The starting design is a nanobody (VHH) of 126 residues, modeled against a UPF0033 domain-containing protein from Alphaproteobacteria.

Starting design: QVQLVESGGGLVQAGDSLRLSCAASGRTSSLYAMAWFRQAPGKEREFVAAIDWERGRTYYADSVRGRFTISKDNAKNTVNLRMNSLKSEDTAIYYCAAIWLVRGRSPRRRLLYMYWGQGTQVTVSS

Target: MWNLDLTGLKCPLPTLKARKALNGAPAGKQVRILADDPMAAIDLPHFVAGSKHRLIESGRDGETLWFVIEAGGPPAPIDCPFDAVS

This is the structural model for those sequences.
Amino acid sequence: MWNLDLTGLKCPLPTLKARKALNGAPAGKQVRILADDPMAAIDLPHFVAGSKHRLIESGRDGETLWFVIEAGGPPAPIDCPFDAVS
Amino acid sequence: QVQLVESGGGLVQAGDSLRLSCAASGRTSSLYAMAWFRQAPGKEREFVAAIDWERGRTYYADSVRGRFTISKDNAKNTVNLRMNSLKSEDTAIYYCAAIWLVRGRSPRRRLLYMYWGQGTQVTVSS
């Protein structure tokens, strides 16, 4: 399990850094993310829901938010259009 | 058991104002934050505005900053979105979201859970 401490960062930085870490992680890798900006509770679940990643669990411990996310691998590649024309 | 009821949508002309409301109801321990998202036909759902419940901090997408104002009524667990200077590109279904802190399986931790409303249509004509 990778641990990513994003406390002290403000929107949009926690979600941007979490996205980079998750998209770079091997499929099936669990990443535990900490944040203390309340916006992370909105941004991270929304990002994960539109991705291959899976939100396992999230919560709050004191003022700190935590998220456990399983990486689903990198985003799908965009279809290559050159064969449609050339 | 948690229900979110949006209201206030409708058809208006460019430059007009509207106020959306979303009331959260049901058996819950505490509300953590509420937010508005929107989805235009053929587009992905996008963030509009959010407010945290504890400190009342507000957050806005760049496209609405200065035109939209989010506010809350703690006594009613209600969030409002005042939309001024509406443009045709603001046409969308607007969804309310609520993030709750609920008692988890661990006695020392509270879990976050996100609920979505059914959406309310806002149409801005020229």

All structures and all shifts in binding described here are computed, not measured. Numbering runs sequentially along each chain and follows no antibody scheme.

The binder covers a helical patch of the target, with Phe47, Ala50 and Tyr59 against target Met39, and Ala35, Phe37 and Ile99 against target Ile42. Its CDR3 loop runs beside a target strand, where Arg110 and Leu112 form backbone hydrogen bonds with target Arg60 and Ser58. Binder Glu54 adds a salt bridge to target Arg60. Each round changes binder residues in the baseline, the best design up to that point.

## Round 1: Asp52Asn

Asp52 in CDR2 only grazes target Pro38. Modeling suggests that, with Asp52Asn, the binder keeps about the same affinity. Asparagine makes the same marginal contact, so the charge here appears to matter little. The change is not kept.

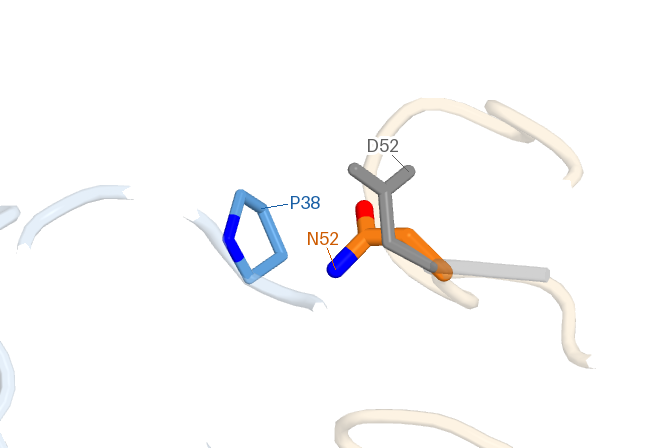
Asp52Asn beside target Pro38, with the old side chain in gray, the new one in orange and the target in blue. Each close-up shows one of several predicted models, with close polar atoms joined by dashes; the text goes by what most predictions agree on, which may be fewer bonds.

## Round 2: Tyr59Trp

Tyr59 in CDR2 rests on target Met39. When Tyr59Trp is made, predicted binding goes up, and the variant becomes the baseline. Tryptophan reaches both target Pro38 and Met39, probably because its larger ring covers more of this nonpolar patch. Binder Arg57 and Trp116 also gain contacts with target Pro38 and His46, respectively.

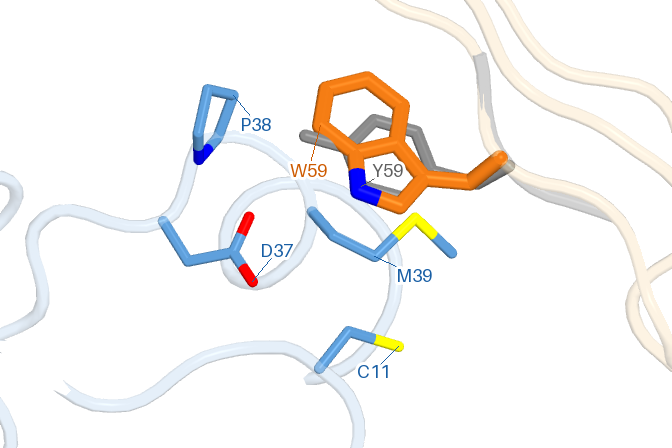
Tyr59Trp with target Cys11, Asp37, Pro38 and Met39.

## Round 3: Leu31Ile and Trp59Tyr

Leu31 in CDR1 has no stable target contact, while Trp59 covers target Pro38 and Met39. The modeled complex suggests that Leu31Ile with Trp59Tyr loosens binding, and the baseline stands. The restored tyrosine hydrogen-bonds to target Asp37, but both it and binder Arg57 lose target Pro38. This mirrors round 2 and suggests that the packing outweighs the hydrogen bond, though Leu31Ile may contribute.

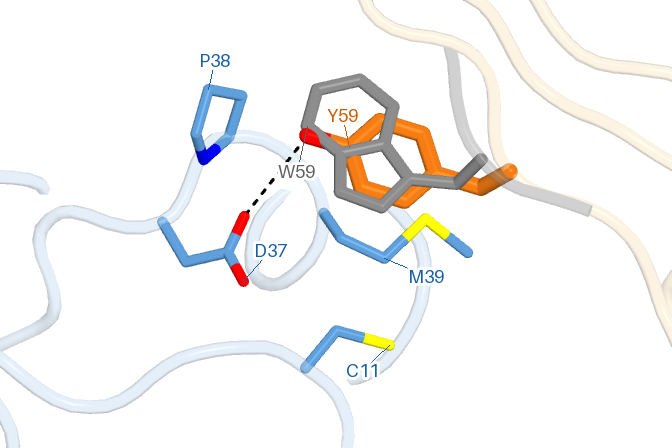
Trp59Tyr with target Cys11, Asp37, Pro38 and Met39.

## Round 4: Arg108Asn

Arg108 in CDR3 makes no lasting contact with the target. Bearing Arg108Asn, the binder is predicted to bind far less strongly, and the change is dropped. The variant cannot be placed reliably on the target, a loss that the baseline contacts do not explain.

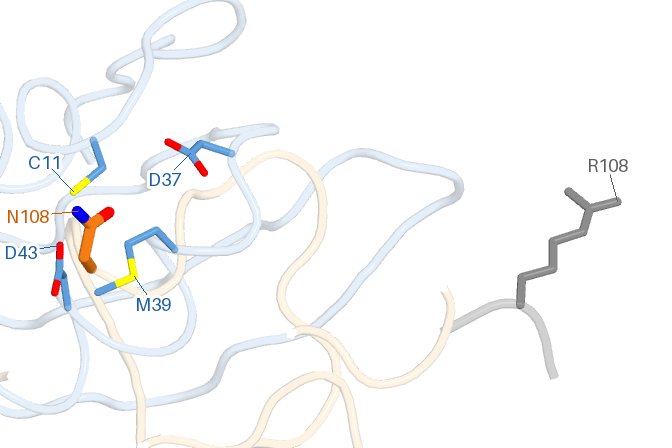
Arg108Asn overlaid on the baseline pose, with target Cys11, Asp37, Met39 and Asp43.

## Round 5: Arg110Glu and Met114Ala

In CDR3, Arg110 pairs with the backbone of target Arg60, and Met114 lies against target Ile42 and Pro45. Per the model, Arg110Glu with Met114Ala lowers affinity sharply, so neither is kept. No dependable pose emerges. Alanine may leave a gap in the nonpolar packing, and the charge reversal may disturb the loop, but these effects cannot be separated.

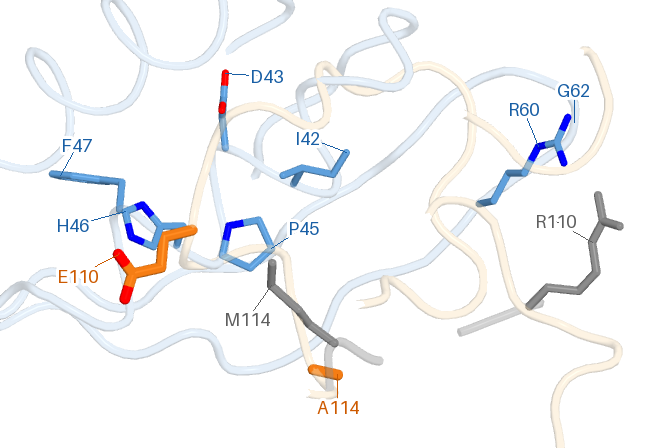
Met114Ala and Arg110Glu overlaid on the baseline pose, near target Ile42, Pro45, Arg60 and Gly62.

## Round 6: Ile99Glu and Leu111Phe

Ile99 in CDR3 contacts target Ala41 and Ile42, and Leu111 contacts target Glu57 and Trp66. Grafting Ile99Glu and Leu111Phe onto the baseline greatly loosens its predicted grip, and the pair is discarded. The new contacts are uncertain. Burying a carboxylate against nonpolar residues is probably costly, though the bulkier phenylalanine could also interfere.

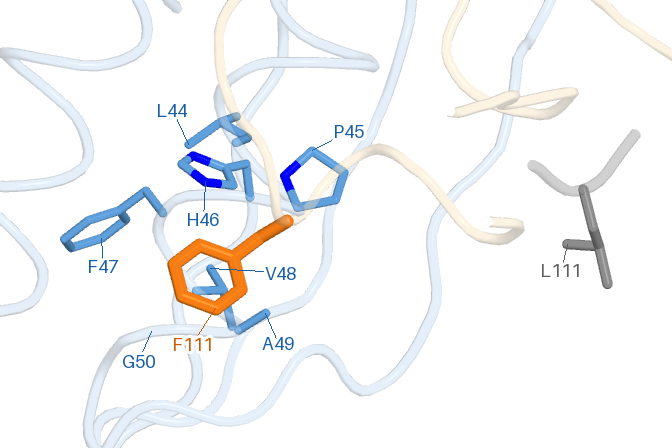
Leu111Phe overlaid on the baseline pose, with target Leu44 through Gly50.

## Round 7: Ile99Ser and Leu112Ile

Ile99 sits on target Ala41 and Ile42, while Leu112 hydrogen-bonds to target Ser58 and touches target Gly59. Modeling suggests that, with Ile99Ser and Leu112Ile, the binder loses much of its affinity, so the baseline holds. The pose is unresolved. Serine offers less nonpolar surface, and the branching of isoleucine near the backbone might hinder strand pairing.

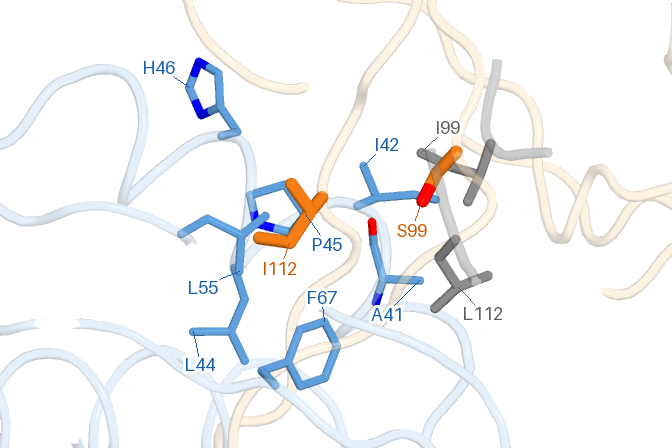
Leu112Ile and Ile99Ser overlaid on the baseline pose, near target Ala41, Ile42, Leu55 and Phe67.

## Round 8: Trp59Tyr and Ile99Thr

Trp59 covers target Pro38 and Met39, and Ile99 covers target Ala41 and Ile42. When Trp59Tyr and Ile99Thr are made together, predicted binding falls steeply, and neither is retained. The binder has no reliable placement. The drop exceeds that of round 3, which also restores tyrosine, suggesting an added cost from the smaller, more polar threonine.

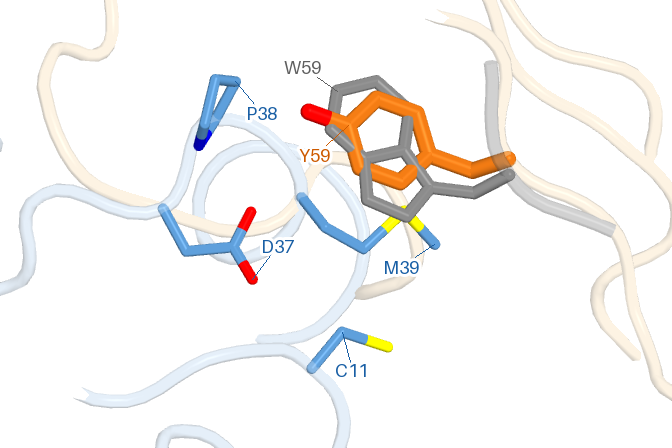
Trp59Tyr overlaid on the baseline pose, near target Asp37, Pro38 and Met39.

## Round 9: Ala33His and Arg110Asn

Ala33 in CDR1 just brushes target Ile42, and Arg110 bonds to the backbone of target Arg60. The model suggests that Ala33His with Arg110Asn loosens binding severely, leaving the baseline in place. Histidine might crowd the target helix, but without a trustworthy pose or separate tests, the cause remains open.

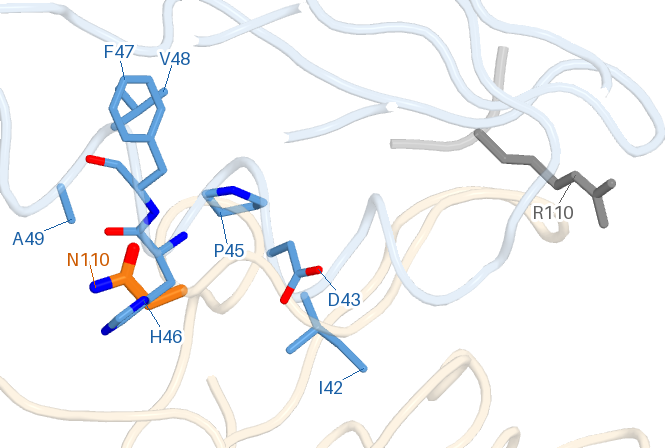
Arg110Asn overlaid on the baseline pose, near target Ile42, Asp43, Pro45 and His46.

## Round 10: Arg55Gly and Met114Phe

Arg55 in CDR2 has no consistent partner, while Met114 meets target Ile42 and Pro45. Bearing Arg55Gly and Met114Phe, the binder is expected to bind less strongly, and both are dropped. Phenylalanine keeps the methionine's partners, but binder Glu54 loses its salt bridge to target Arg60, and binder Tyr32 leaves target Pro38. A more flexible CDR2 or the rigid ring could be responsible.

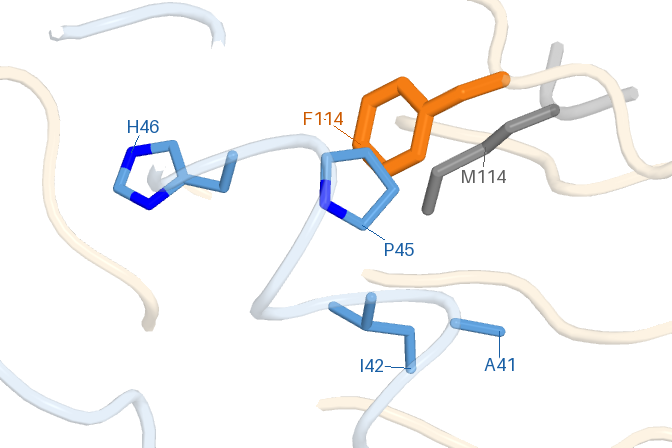
Met114Phe with target Ala41, Ile42, Pro45 and His46.

## Round 11: Asp52Trp

Asp52 still makes only glancing contact with target Pro38. Per the model, Asp52Trp probably does little to affinity, and it is not adopted. Tryptophan settles against target Pro38, and binder Ala33 against target Ile42. However, binder Arg57, Met114 and Trp116 lose target Pro38, Ile42 and His46, respectively, so gains and losses may cancel.

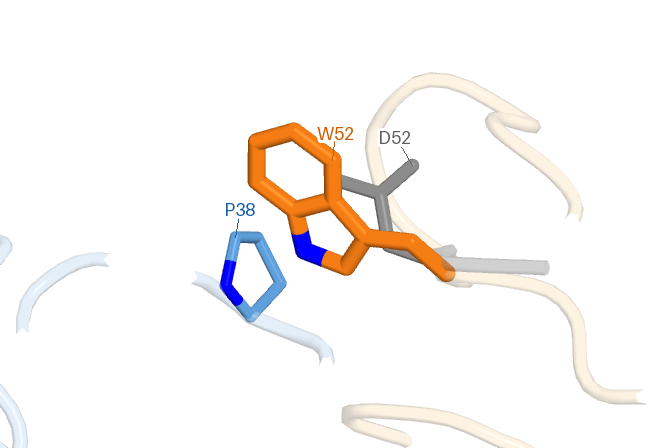
Asp52Trp beside target Pro38.

## Round 12: Met114Asp

Met114 lies on the nonpolar side chains of target Ile42 and Pro45. Introducing Met114Asp greatly weakens the baseline's predicted grip, and the change is rejected. Aspartate finds no stable partner and the pose shifts: binder Arg109 replaces Arg110 opposite target Arg60, and binder Leu111 leaves target Glu57 and Trp66. A short, charged side chain apparently cannot anchor the loop here.

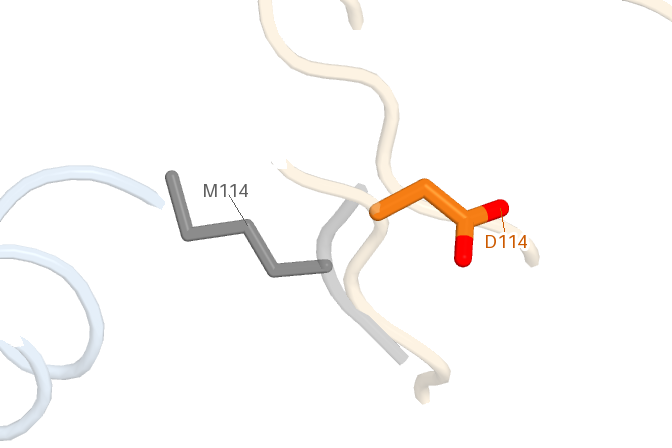
Met114Asp with the baseline binder overlaid on the variant's pose, and no target residue near enough to draw.

## Round 13: Arg108Asn and Arg110Gly

Arg108 has no regular partner, and Arg110 pairs with the backbone of target Arg60. Modeling suggests that, with Arg108Asn and Arg110Gly, the binder gains affinity, and both enter the baseline. Gly110 keeps the backbone bond, Asn108 adds one to target Gly62, and binder Arg109 forms a salt bridge with target Asp61. Since Arg108Asn alone fares badly in round 4, the flexibility of glycine probably lets the loop extend its pairing along the target. Glycine alone is untested.

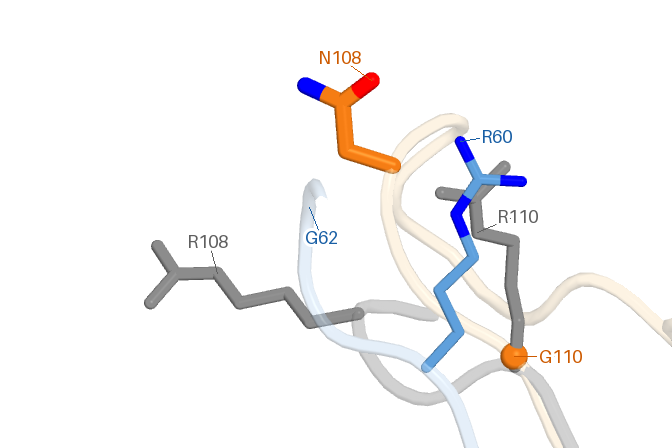
Arg110Gly and Arg108Asn with target Arg60 and Gly62.

## Round 14: Asn108Thr

Asn108 now shares a backbone hydrogen bond with target Gly62. When Asn108Thr is made, computed binding drops sharply, so asparagine stays. No credible pose is found. The bond may require a backbone shape that asparagine adopts more readily than branched threonine.

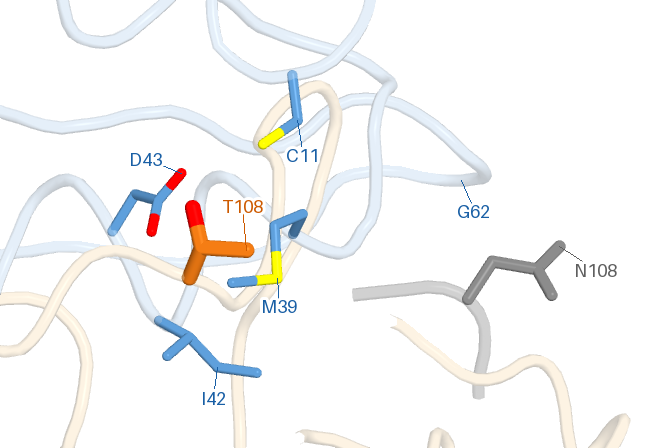
Asn108Thr overlaid on the baseline pose, near target Met39, Ile42, Asp43 and Gly62.

## Round 15: Ile99Thr and Gly110Glu

Ile99 touches target Ala41 and Ile42, and Gly110 pairs with target Arg60. The model indicates that Ile99Thr with Gly110Glu greatly loosens binding, and the baseline is retained. The binder's position is again uncertain. Both new residues appear in earlier unfavorable pairs, so reduced packing, a stiffer loop or both could be at work.

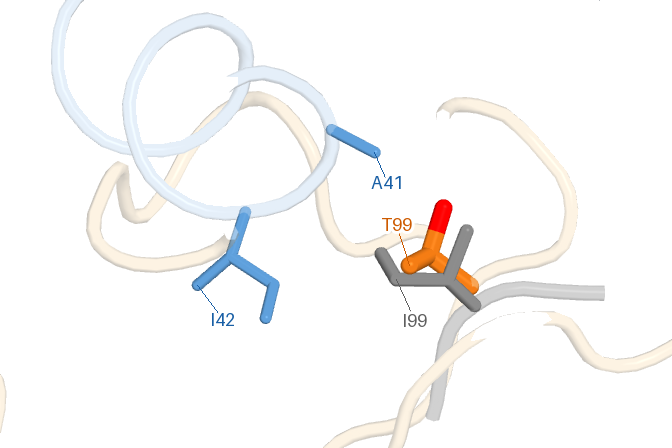
Ile99Thr overlaid on the baseline pose, with target Ala41 and Ile42.

## Round 16: Gly110Tyr and Leu111His

Gly110 bonds to the backbone of target Arg60, while Leu111 rests on target Glu57 and Trp66. Carrying Gly110Tyr and Leu111His, the binder is predicted to bind far more weakly, and neither is kept. New contacts cannot be assigned. Tyrosine may restrict the loop, and polar histidine may substitute poorly for leucine.

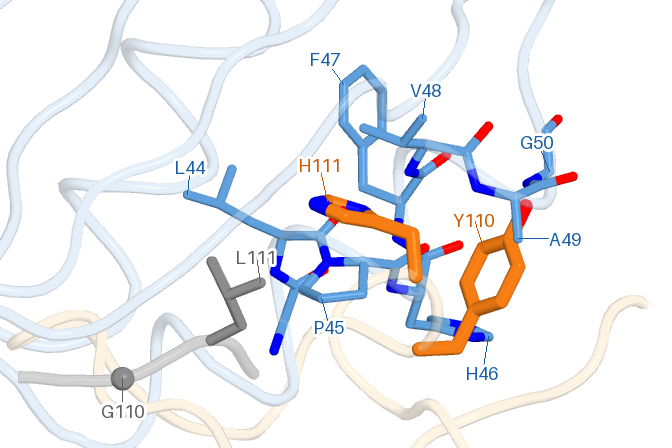
Leu111His and Gly110Tyr overlaid on the baseline pose, with target Asp43 through Gly50.

## Round 17: Met114Trp

Met114 remains against target Ile42 and Pro45. Per the model, Met114Trp lowers affinity, so methionine stays. Tryptophan hydrogen-bonds to the backbone of target Ala41 and contacts target Ala41, Pro45, Leu55, Ser58 and Phe67. Yet binder Leu112 loses a hydrogen bond to target Ser58, suggesting that the large ring gains its contacts at the expense of the neighboring strand interaction.

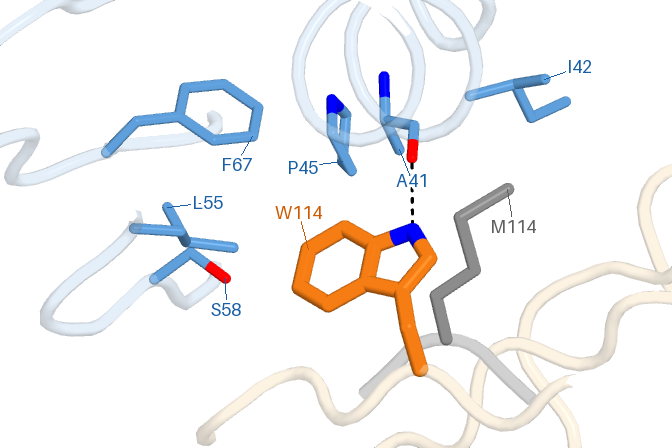
Met114Trp with target Ala41, Ile42, Pro45, Leu55, Ser58 and Phe67.

## Round 18: Ala33Ile and Leu111Thr

Ala33 lightly touches target Ile42, and Leu111 meets target Glu57 and Trp66. Grafting Ala33Ile and Leu111Thr onto the baseline severely loosens its modeled grip, and both are set aside. The pose is too uncertain to interpret, although crowding at position 33 and lost nonpolar surface at position 111 are both plausible.

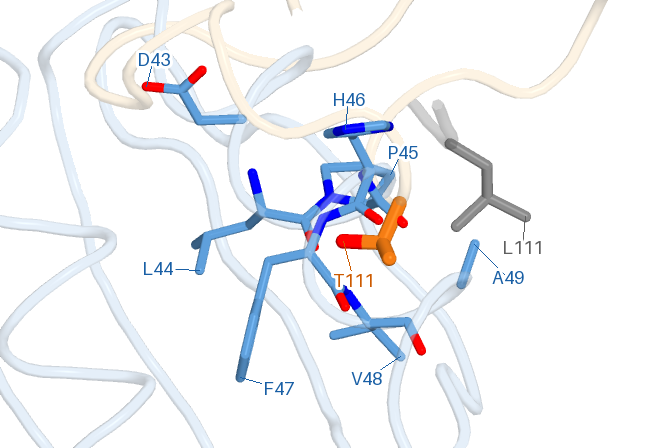
Leu111Thr overlaid on the baseline pose, with target Asp43 through Ala49.

## Round 19: Asp52Trp and Trp59Ala

Asp52 grazes target Pro38, while Trp59 covers target Pro38 and Met39. Modeling suggests that, with Asp52Trp and Trp59Ala, the binder gains affinity, and both are carried forward. Trp52 spans target Pro38, Met39 and Ile42, whereas Ala59 scarcely reaches target Met39. Binder Phe47 gains target Ile42, and binder Tyr32 loses target Pro38. In round 11, Trp52 reaches only target Pro38, so removing the other tryptophan probably gives it room, although the CDR3 loops of those variants also differ.

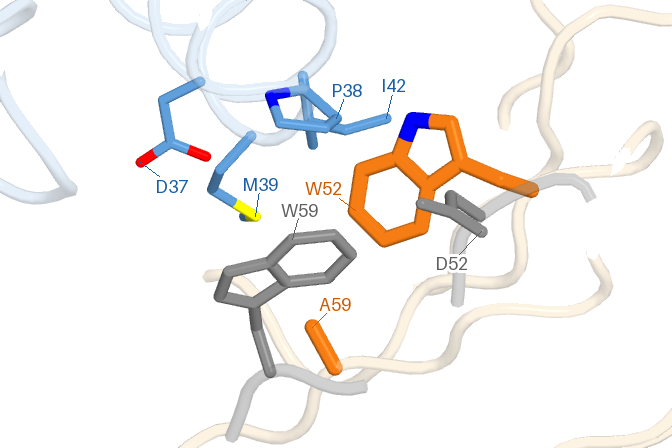
Asp52Trp and Trp59Ala with target Asp37, Pro38, Met39 and Ile42.

## The resulting design

The best design carries Asp52Trp, Tyr59Ala, Arg108Asn and Arg110Gly. It is predicted to bind far better than the starting design, and its interface is modeled with confidence.

Final design: QVQLVESGGGLVQAGDSLRLSCAASGRTSSLYAMAWFRQAPGKEREFVAAIWWERGRTAYADSVRGRFTISKDNAKNTVNLRMNSLKSEDTAIYYCAAIWLVRGRSPNRGLLYMYWGQGTQVTVSS

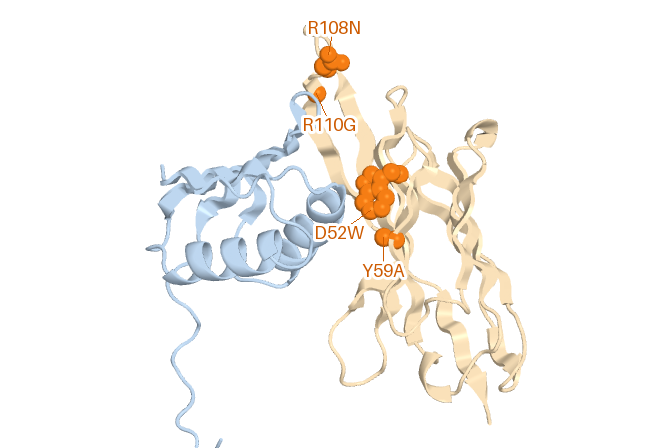
The final complex, with the target in pale blue, the binder in pale orange and side chains that differ from the start as orange spheres.

The predictions favor nonpolar cover over target Pro38, Met39, Ala41, Ile42 and Pro45. The best arrangement combines tryptophan at binder position 52 with alanine at 59, supported by Phe37, Phe47, Ile99 and Met114. Flexible methionine suits position 114 better than an aromatic ring, and far better than aspartate. Polar replacements for Ile99 also look best avoided, although each is tested only alongside another change.

Along target Ser58 to Gly62, the predictions favor backbone pairing through binder Leu112, Gly110 and Asn108, with nonpolar Leu111 against target Glu57 and Trp66. Binder Glu54, Arg55 and Arg109 supply charges complementary to target Arg60, Glu63 and Asp61. The modeled results argue against threonine at position 108 and against installing Asn108 without Gly110, and they favor added bulk only where neighboring side chains appear to leave room for it.